The target is a bacterial oxidative damage protection protein.

Target sequence: MADISCTRCGQTREGFERPPFPGAIGARIVGEICKDCWGQWLKQQTMLINHYGLNVMDPQARTFLTRNMDAFLFKAGQNEDVDTSKQGTINW

Starting nanobody (VHH), numbered sequentially along the chain: QVQLQESGGGLVQAGGSLRLSCAASGYTEDIYAMAWYRQAPGKEREFVAAIMIDDVTFYADSVKGRFTISRDNAKNTVYLQMNSLKPEDTAVYYCAALAIVDDDEYYYWGQGTQVTVSS

Structure prediction before any mutation:
Amino acid sequence: MADISCTRCGQTREGFERPPFPGAIGARIVGEICKDCWGQWLKQQTMLINHYGLNVMDPQARTFLTRNMDAFLFKAGQNEDVDTSKQGTINW
Amino acid sequence: QVQLQESGGGLVQAGGSLRLSCAASGYTEDIYAMAWYRQAPGKEREFVAAIMIDDVTFYADSVKGRFTISRDNAKNTVYLQMNSLKPEDTAVYYCAALAIVDDDEYYYWGQGTQVTVSS
Repeated sequence: MADISCTRCGQTREGFERPPFPGAIGARIVGEICKDCWGQWLKQQTMLINHYGLNVMDPQARTFLTRNMDAFLFKAGQNEDVDTSKQGTINW
Repeated sequence: QVQLQESGGGLVQAGGSLRLSCAASGYTEDIYAMAWYRQAPGKEREFVAAIMIDDVTFYADSVKGRFTISRDNAKNTVYLQMNSLKPEDTAVYYCAALAIVDDDEYYYWGQGTQVTVSS
């Protein structure tokens, strides 16, 4: 309905008038994320669910998906911070 | 509070089709996902299919390609279209809903509806 300046893609596109997702992240999406970028997240979400065999009724799966949503839409990057994870896999 | 009522179960011959419905009532605005589970005699309840508030769907491997979960435009009723039914699909089918309110998670279950597939 109303166009917004999307924080993720930088384009002026149709946004949301009501949150498409519950909670604080849904409220942030209103006004900041366009429907096109949300649709891209939905495709990524489907891929994650199928790749890892996630059951969305499971709390651990929801935590994983919400963390990925936040990073995908807002580039929050936060849990990438180094910590004591020694060994091994760093990172990327 | 959310109340769930399943309907549409019954007896059907192998290869047949059946459509289950689950009507949600009460405080449905906070529903994050709705799902179908099933439980055959002597077995644990197992996941069948789910549909999220954003219309993303997910299916157990045993039903992919044969079952389709969907919902109406009002998002108060969820359906499970079951095609190419097999005797091993015989079970009580339960509707479930997950609501999320201020980061608290609430699970609701229906009473179940029997599906029997004869060989």

All structures and effects on binding described here are computed predictions, not measurements.

The first variant carries Met52Tyr in the binder's CDR2, and the predicted consequence for complex formation is a loss. In the starting design, Met52 rests against target Gln45 and Val56; with tyrosine, the binder cannot be placed reliably. A rigid ring may not fit where a flexible chain does. The starting design remains the template, the best design so far.

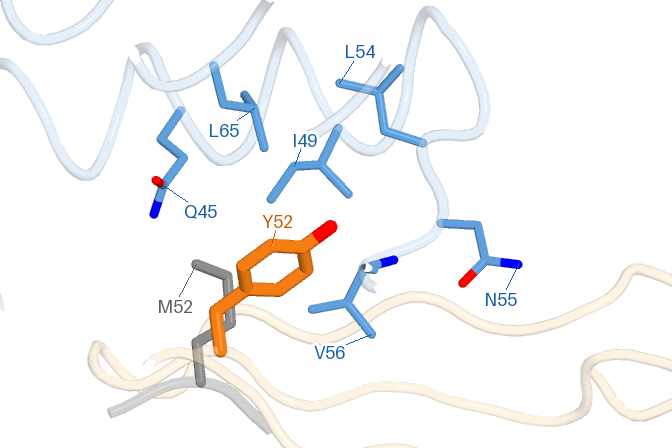
Met52Tyr beside target Gln45, Ile49 and Val56, with the old side chain in gray, the new one in orange and target residues in blue. Only one of the repeated predictions is pictured each time, with dashes for its possible hydrogen bonds; the text counts only contacts that most of the models share.

After Ala35Ile in CDR1, the binder is predicted to bind much more loosely. The methyl group of Ala35 meets target Met57, and the variant has no dependable binding geometry, suggesting too little room for a branched side chain.

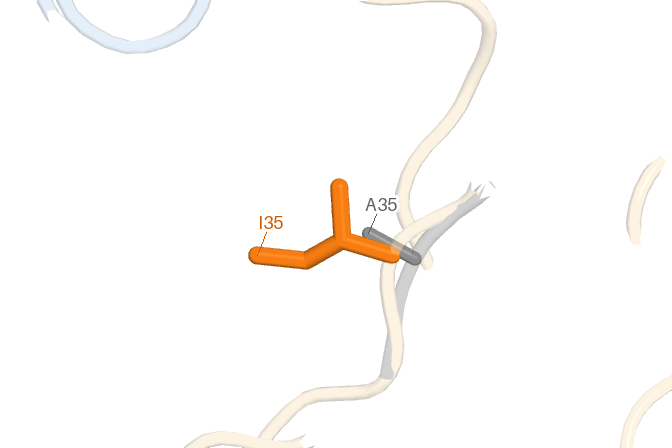
Ala35Ile, with the old binder superimposed on the new pose and no target residue near enough to draw.

Tyr32Ser, also in CDR1, amounts to a loss for modelled binding. The Tyr32 ring lies against target Phe21, Pro22 and Arg62. The serine variant's placement is uncertain, but so short a side chain probably cannot cover this patch.

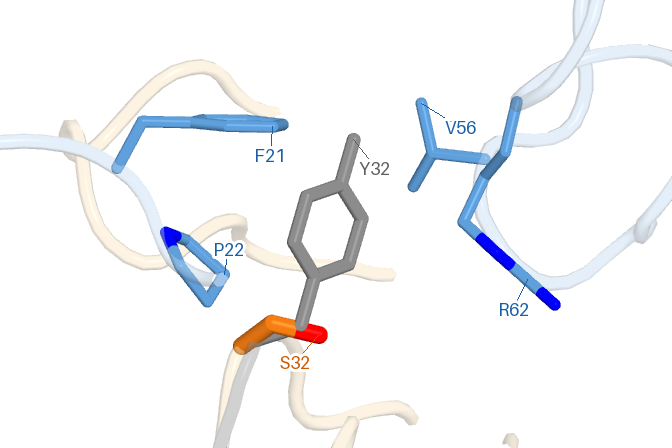
Tyr32Ser with target Phe21, Pro22, Val56 and Arg62.

Asp54Tyr in CDR2 is predicted to make the binder far more potent at binding than the template. Asp54 touches target Leu42 and hydrogen-bonds to Gln45. Tyr54 trades that bond for one to the backbone of target Pro20 and settles against Pro20, Trp38 and Leu42. Elsewhere, binder Asp103 gains a hydrogen bond to the backbone of target Ala24. A ring with a polar tip plausibly suits this largely nonpolar patch better than a carboxylate does. This variant becomes the template.

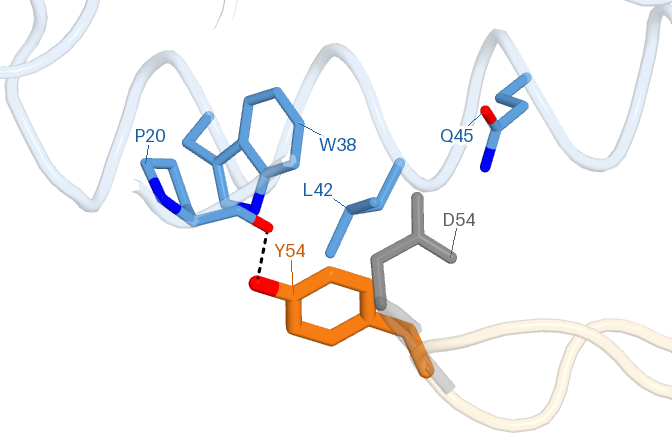
Asp54Tyr with target Pro20, Trp38, Leu42 and Gln45.

For Ile100Tyr in CDR3, the computed effect on complex formation is a large loss. Both isoleucine and tyrosine sit against target Pro22, so the contacts do not explain the difference.

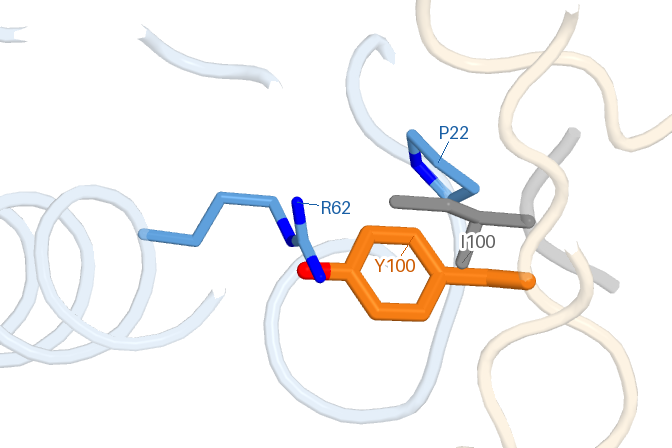
Ile100Tyr with target Pro22 and Arg62.

With Phe58Tyr in CDR2, the binder is expected to bind far more weakly. Phe58 lies across target Ile49, Gly53, Leu54 and Asn55. The mutation adds only a hydroxyl, yet no trustworthy arrangement of the complex emerges, and the cause is unclear.

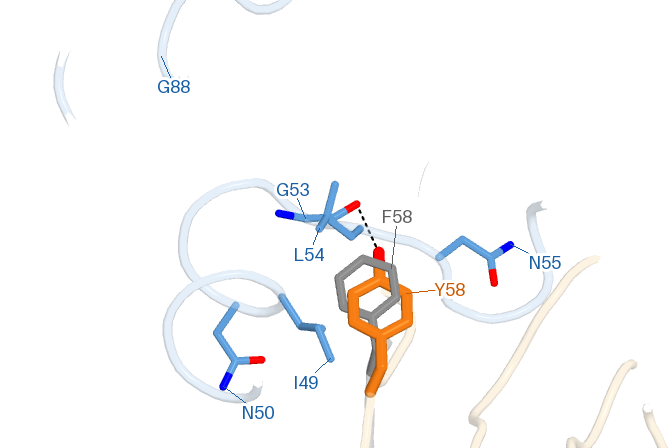
Phe58Tyr with target Ile49, Asn50, Gly53, Leu54, Asn55 and Gly88.

Ala33Leu in CDR1 represents a large setback for predicted binding. Ala33 only grazes target Val56 and Met57, and the leucine variant has no well-defined position on the target. Light contact evidently need not mean that there is space to fill.

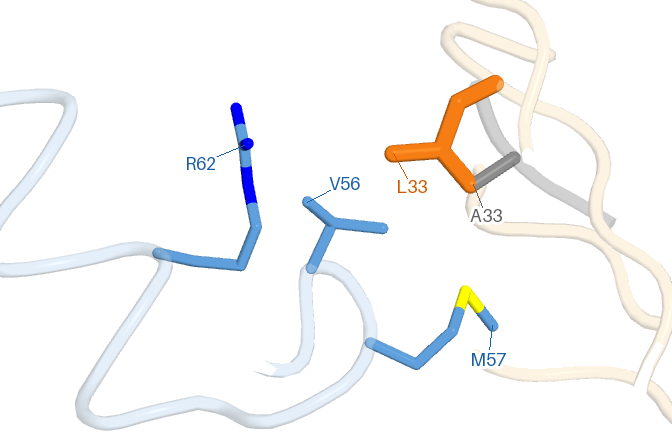
Ala33Leu with target Val56, Met57 and Arg62.

Relative to the template, Tyr107Val in CDR3 is modelled as a much weaker binder. Tyr107 leans on target Met57 and hydrogen-bonds to both its backbone and target Arg62. Valine keeps only a glancing contact with Met57, and its shorter reach and lack of a hydroxyl probably account for the decline.

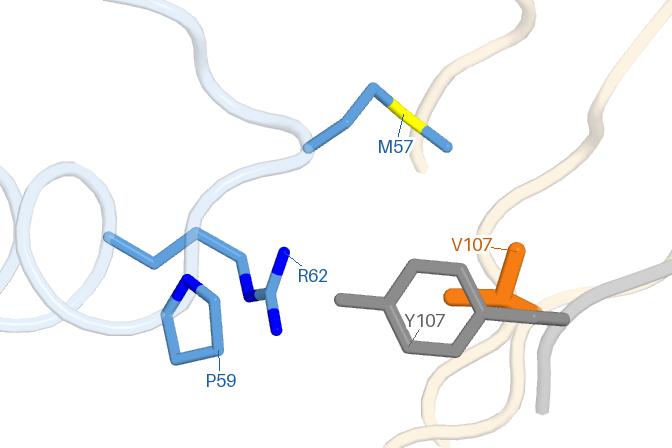
Tyr107Val with target Met57, Pro59 and Arg62.

The predicted consequence of Leu98Met in CDR3 is a large loss in complex formation. Leu98 nestles against target Met57 and Arg62, whereas the variant's contacts cannot be assigned with confidence. Methionine is also hydrophobic, so leucine's shape may be what matters.

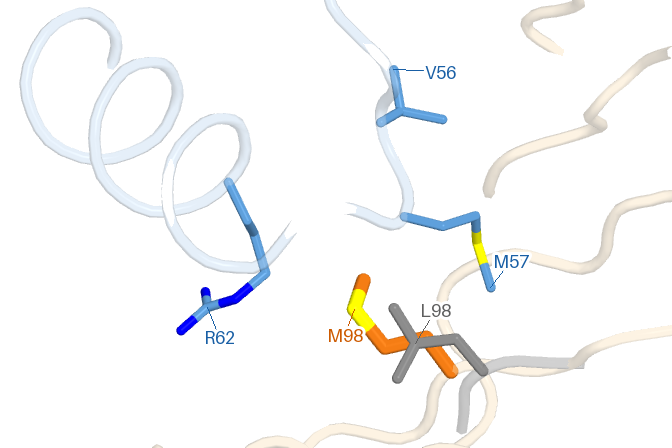
Leu98Met with target Val56, Met57 and Arg62.

After Tyr32Phe in CDR1, the binder is predicted to bind more tightly. Phe32 keeps tyrosine's contacts with target Phe21, Pro22 and Arg62, although binder Asp103 loses its hydrogen bond to the backbone of target Ala24. Together with the serine result, this suggests that the ring is the useful part. The contacts do not explain the gain, but the hydroxyl may have been costly to bury. The template now carries Tyr32Phe and Asp54Tyr.

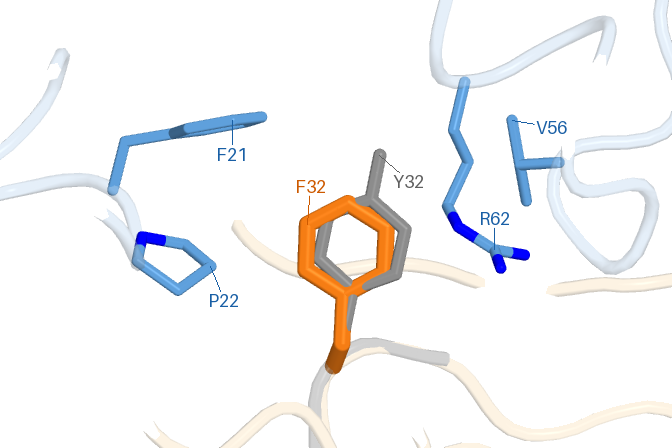
Tyr32Phe with target Phe21, Pro22, Val56 and Arg62.

Phe58Arg in CDR2 counts as a loss for computed binding. Arg58 touches target Gly53 and Leu54 and hydrogen-bonds to their backbones, but gives up phenylalanine's contacts with target Ile49 and Asn55. The new polar bonds apparently do not repay the lost ring packing.

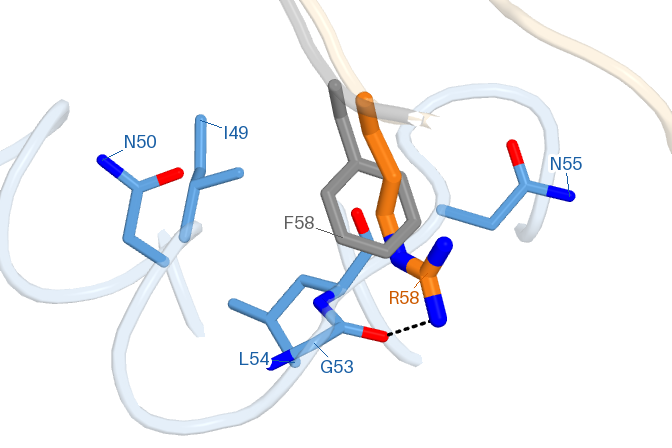
Phe58Arg with target Ile49, Asn50, Gly53, Leu54 and Asn55.

Ile53Ala in CDR2 is expected to leave the binder less potent at binding than the template. Ile53 abuts target Phe21, while alanine makes no lasting contact. Neighbouring binder Tyr54 also loses its hydrogen bond to the backbone of target Pro20, so isoleucine may both cover Phe21 and help position the loop.

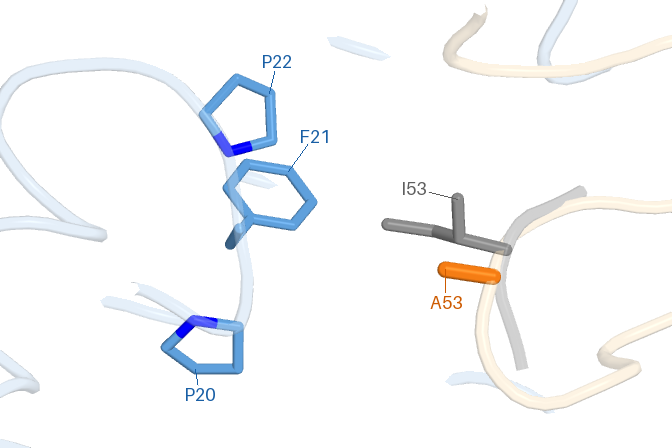
Ile53Ala with target Pro20, Phe21 and Pro22.

Phe58Tyr, now made on the template containing Phe32, makes essentially no difference to predicted complex formation. Tyr58 preserves the ring's contacts with target Ile49, Gly53, Leu54 and Asn55. The contrast with its earlier large loss may reflect the changed background or uncertainty in the prediction. The template keeps Phe58.

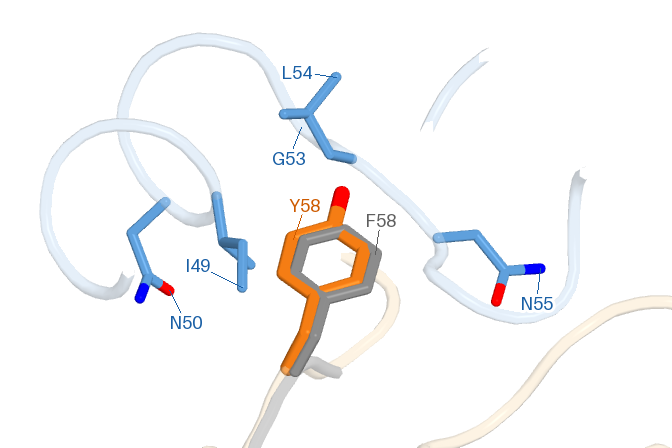
Phe58Tyr with target Ile49, Asn50, Gly53, Leu54 and Asn55.

With Ala33Tyr in CDR1, the binder is modelled as binding far more loosely. Alanine's faint contact with target Val56 and Met57 gives way to a poorly determined complex. As with leucine, crowding is a plausible cause.

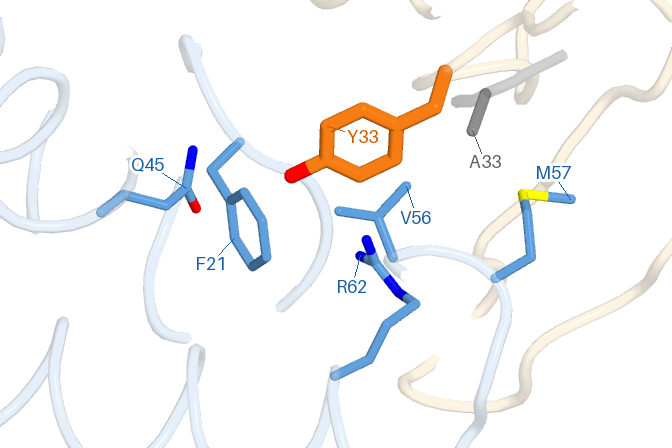
Ala33Tyr with target Phe21, Gln45, Val56, Met57 and Arg62.

Asp103Gly in CDR3 registers as a loss for predicted binding. In this template Asp103 merely brushes target Gly23 and Ala24, and glycine has no persistent contact. So marginal a contact explains little, though glycine may also make the loop more flexible.

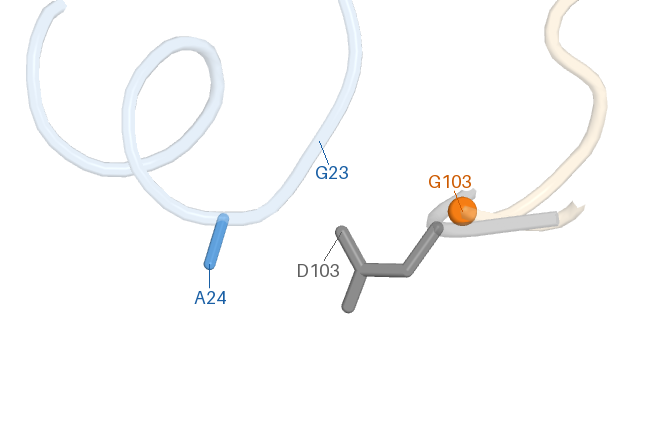
Asp103Gly with target Gly23 and Ala24.

Ala33Leu, repeated on the current template, is predicted to render the binder much weaker. Alanine's light touch on target Val56 and Met57 is again replaced by an unreliable placement. The agreement across both backgrounds supports a size limit at this position.

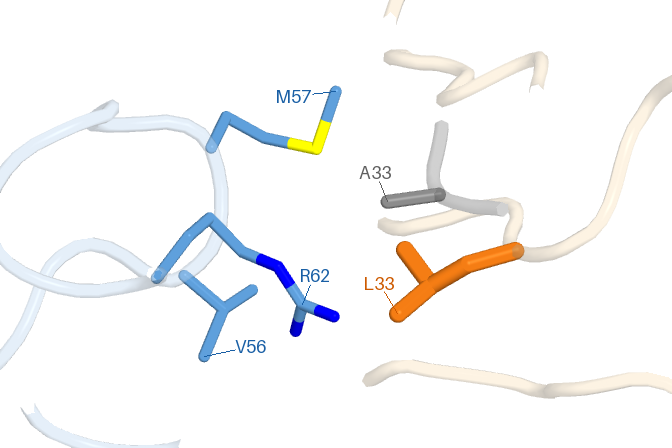
Ala33Leu with target Val56, Met57 and Arg62.

For Leu98Ile in CDR3, the modelled effect on complex formation is a large loss. Leucine fits against target Met57 and Arg62, but its isomer yields no credible binding arrangement. Isoleucine branches closer to the backbone, so this result, like that for methionine, points to a requirement for shape.

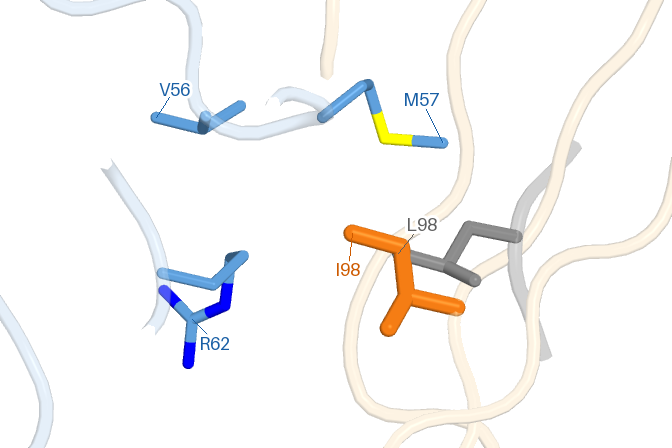
Leu98Ile with target Val56, Met57 and Arg62.

After Glu105Asp in CDR3, the binder is expected to bind much more loosely. The salt bridge to target Arg62 survives, but other contacts shift. Binder Tyr54 loses target Leu42, and binder Phe58 exchanges target Gly53 and Leu54 for Val56. Binder Ile100 and Tyr107 gain contacts with target Arg62 and Pro59, respectively. The shorter acid may hold its salt bridge only by drawing the binder into a position that suits CDR2 less well.

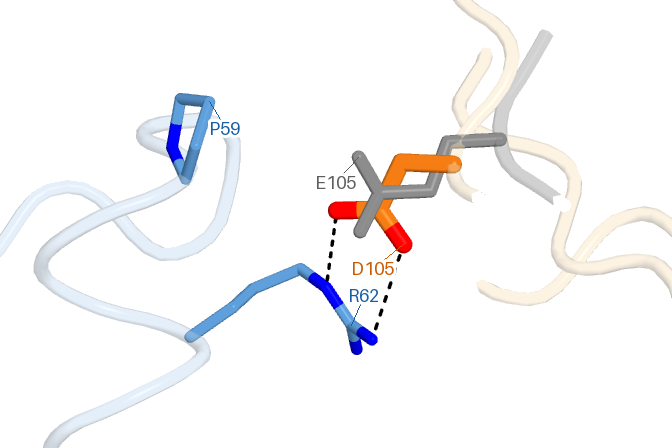
Glu105Asp with target Pro59 and Arg62.

The best design overall carries Tyr32Phe and Asp54Tyr. Its predicted binding is far better than that of the starting design, and its interface is modelled with moderate confidence.

Final sequence: QVQLQESGGGLVQAGGSLRLSCAASGYTEDIFAMAWYRQAPGKEREFVAAIMIYDVTFYADSVKGRFTISRDNAKNTVYLQMNSLKPEDTAVYYCAALAIVDDDEYYYWGQGTQVTVSS

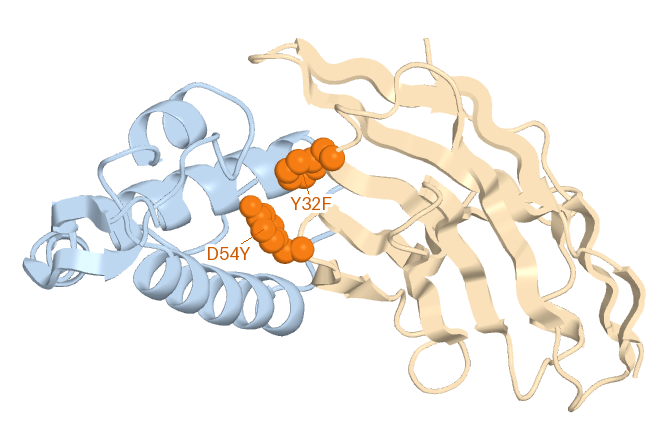
The whole final complex, with the target in pale blue, the binder in pale orange and the side chains that differ from the start as orange spheres.

The predictions favor a binder that covers the target's Pro20, Phe21 and Pro22 loop with aromatic and aliphatic side chains. The largest gain comes from tyrosine at binder position 54, which reaches target Trp38 and Leu42 while hydrogen-bonding to the Pro20 backbone. Binder position 32 prefers phenylalanine to tyrosine, and tyrosine to serine. Isoleucine is favored over alanine at binder position 53 and over tyrosine at position 100.

Around target Met57 and Arg62, the predictions favor a close match of shape and length: leucine at binder position 98, a hydrogen-bonding tyrosine at 107 and the longer acid, glutamate, at 105. Binder position 58 does best with a ring against target Ile49 and the Gly53 to Asn55 loop, where phenylalanine is more dependable than tyrosine. Flexible Met52 suits the surface at target Gln45 and Val56. Framework Phe47 also contacts target Asn55, but its contribution is untested.

The changes to avoid, on these predictions, are added bulk at binder Ala33, Ala35 and Met52, removal of the rings at positions 32, 58 and 107, and glycine in place of Asp103. Even conservative substitutions are disfavored at Leu98 and Glu105, where keeping the hydrophobicity or the charge is not enough to preserve modelled binding.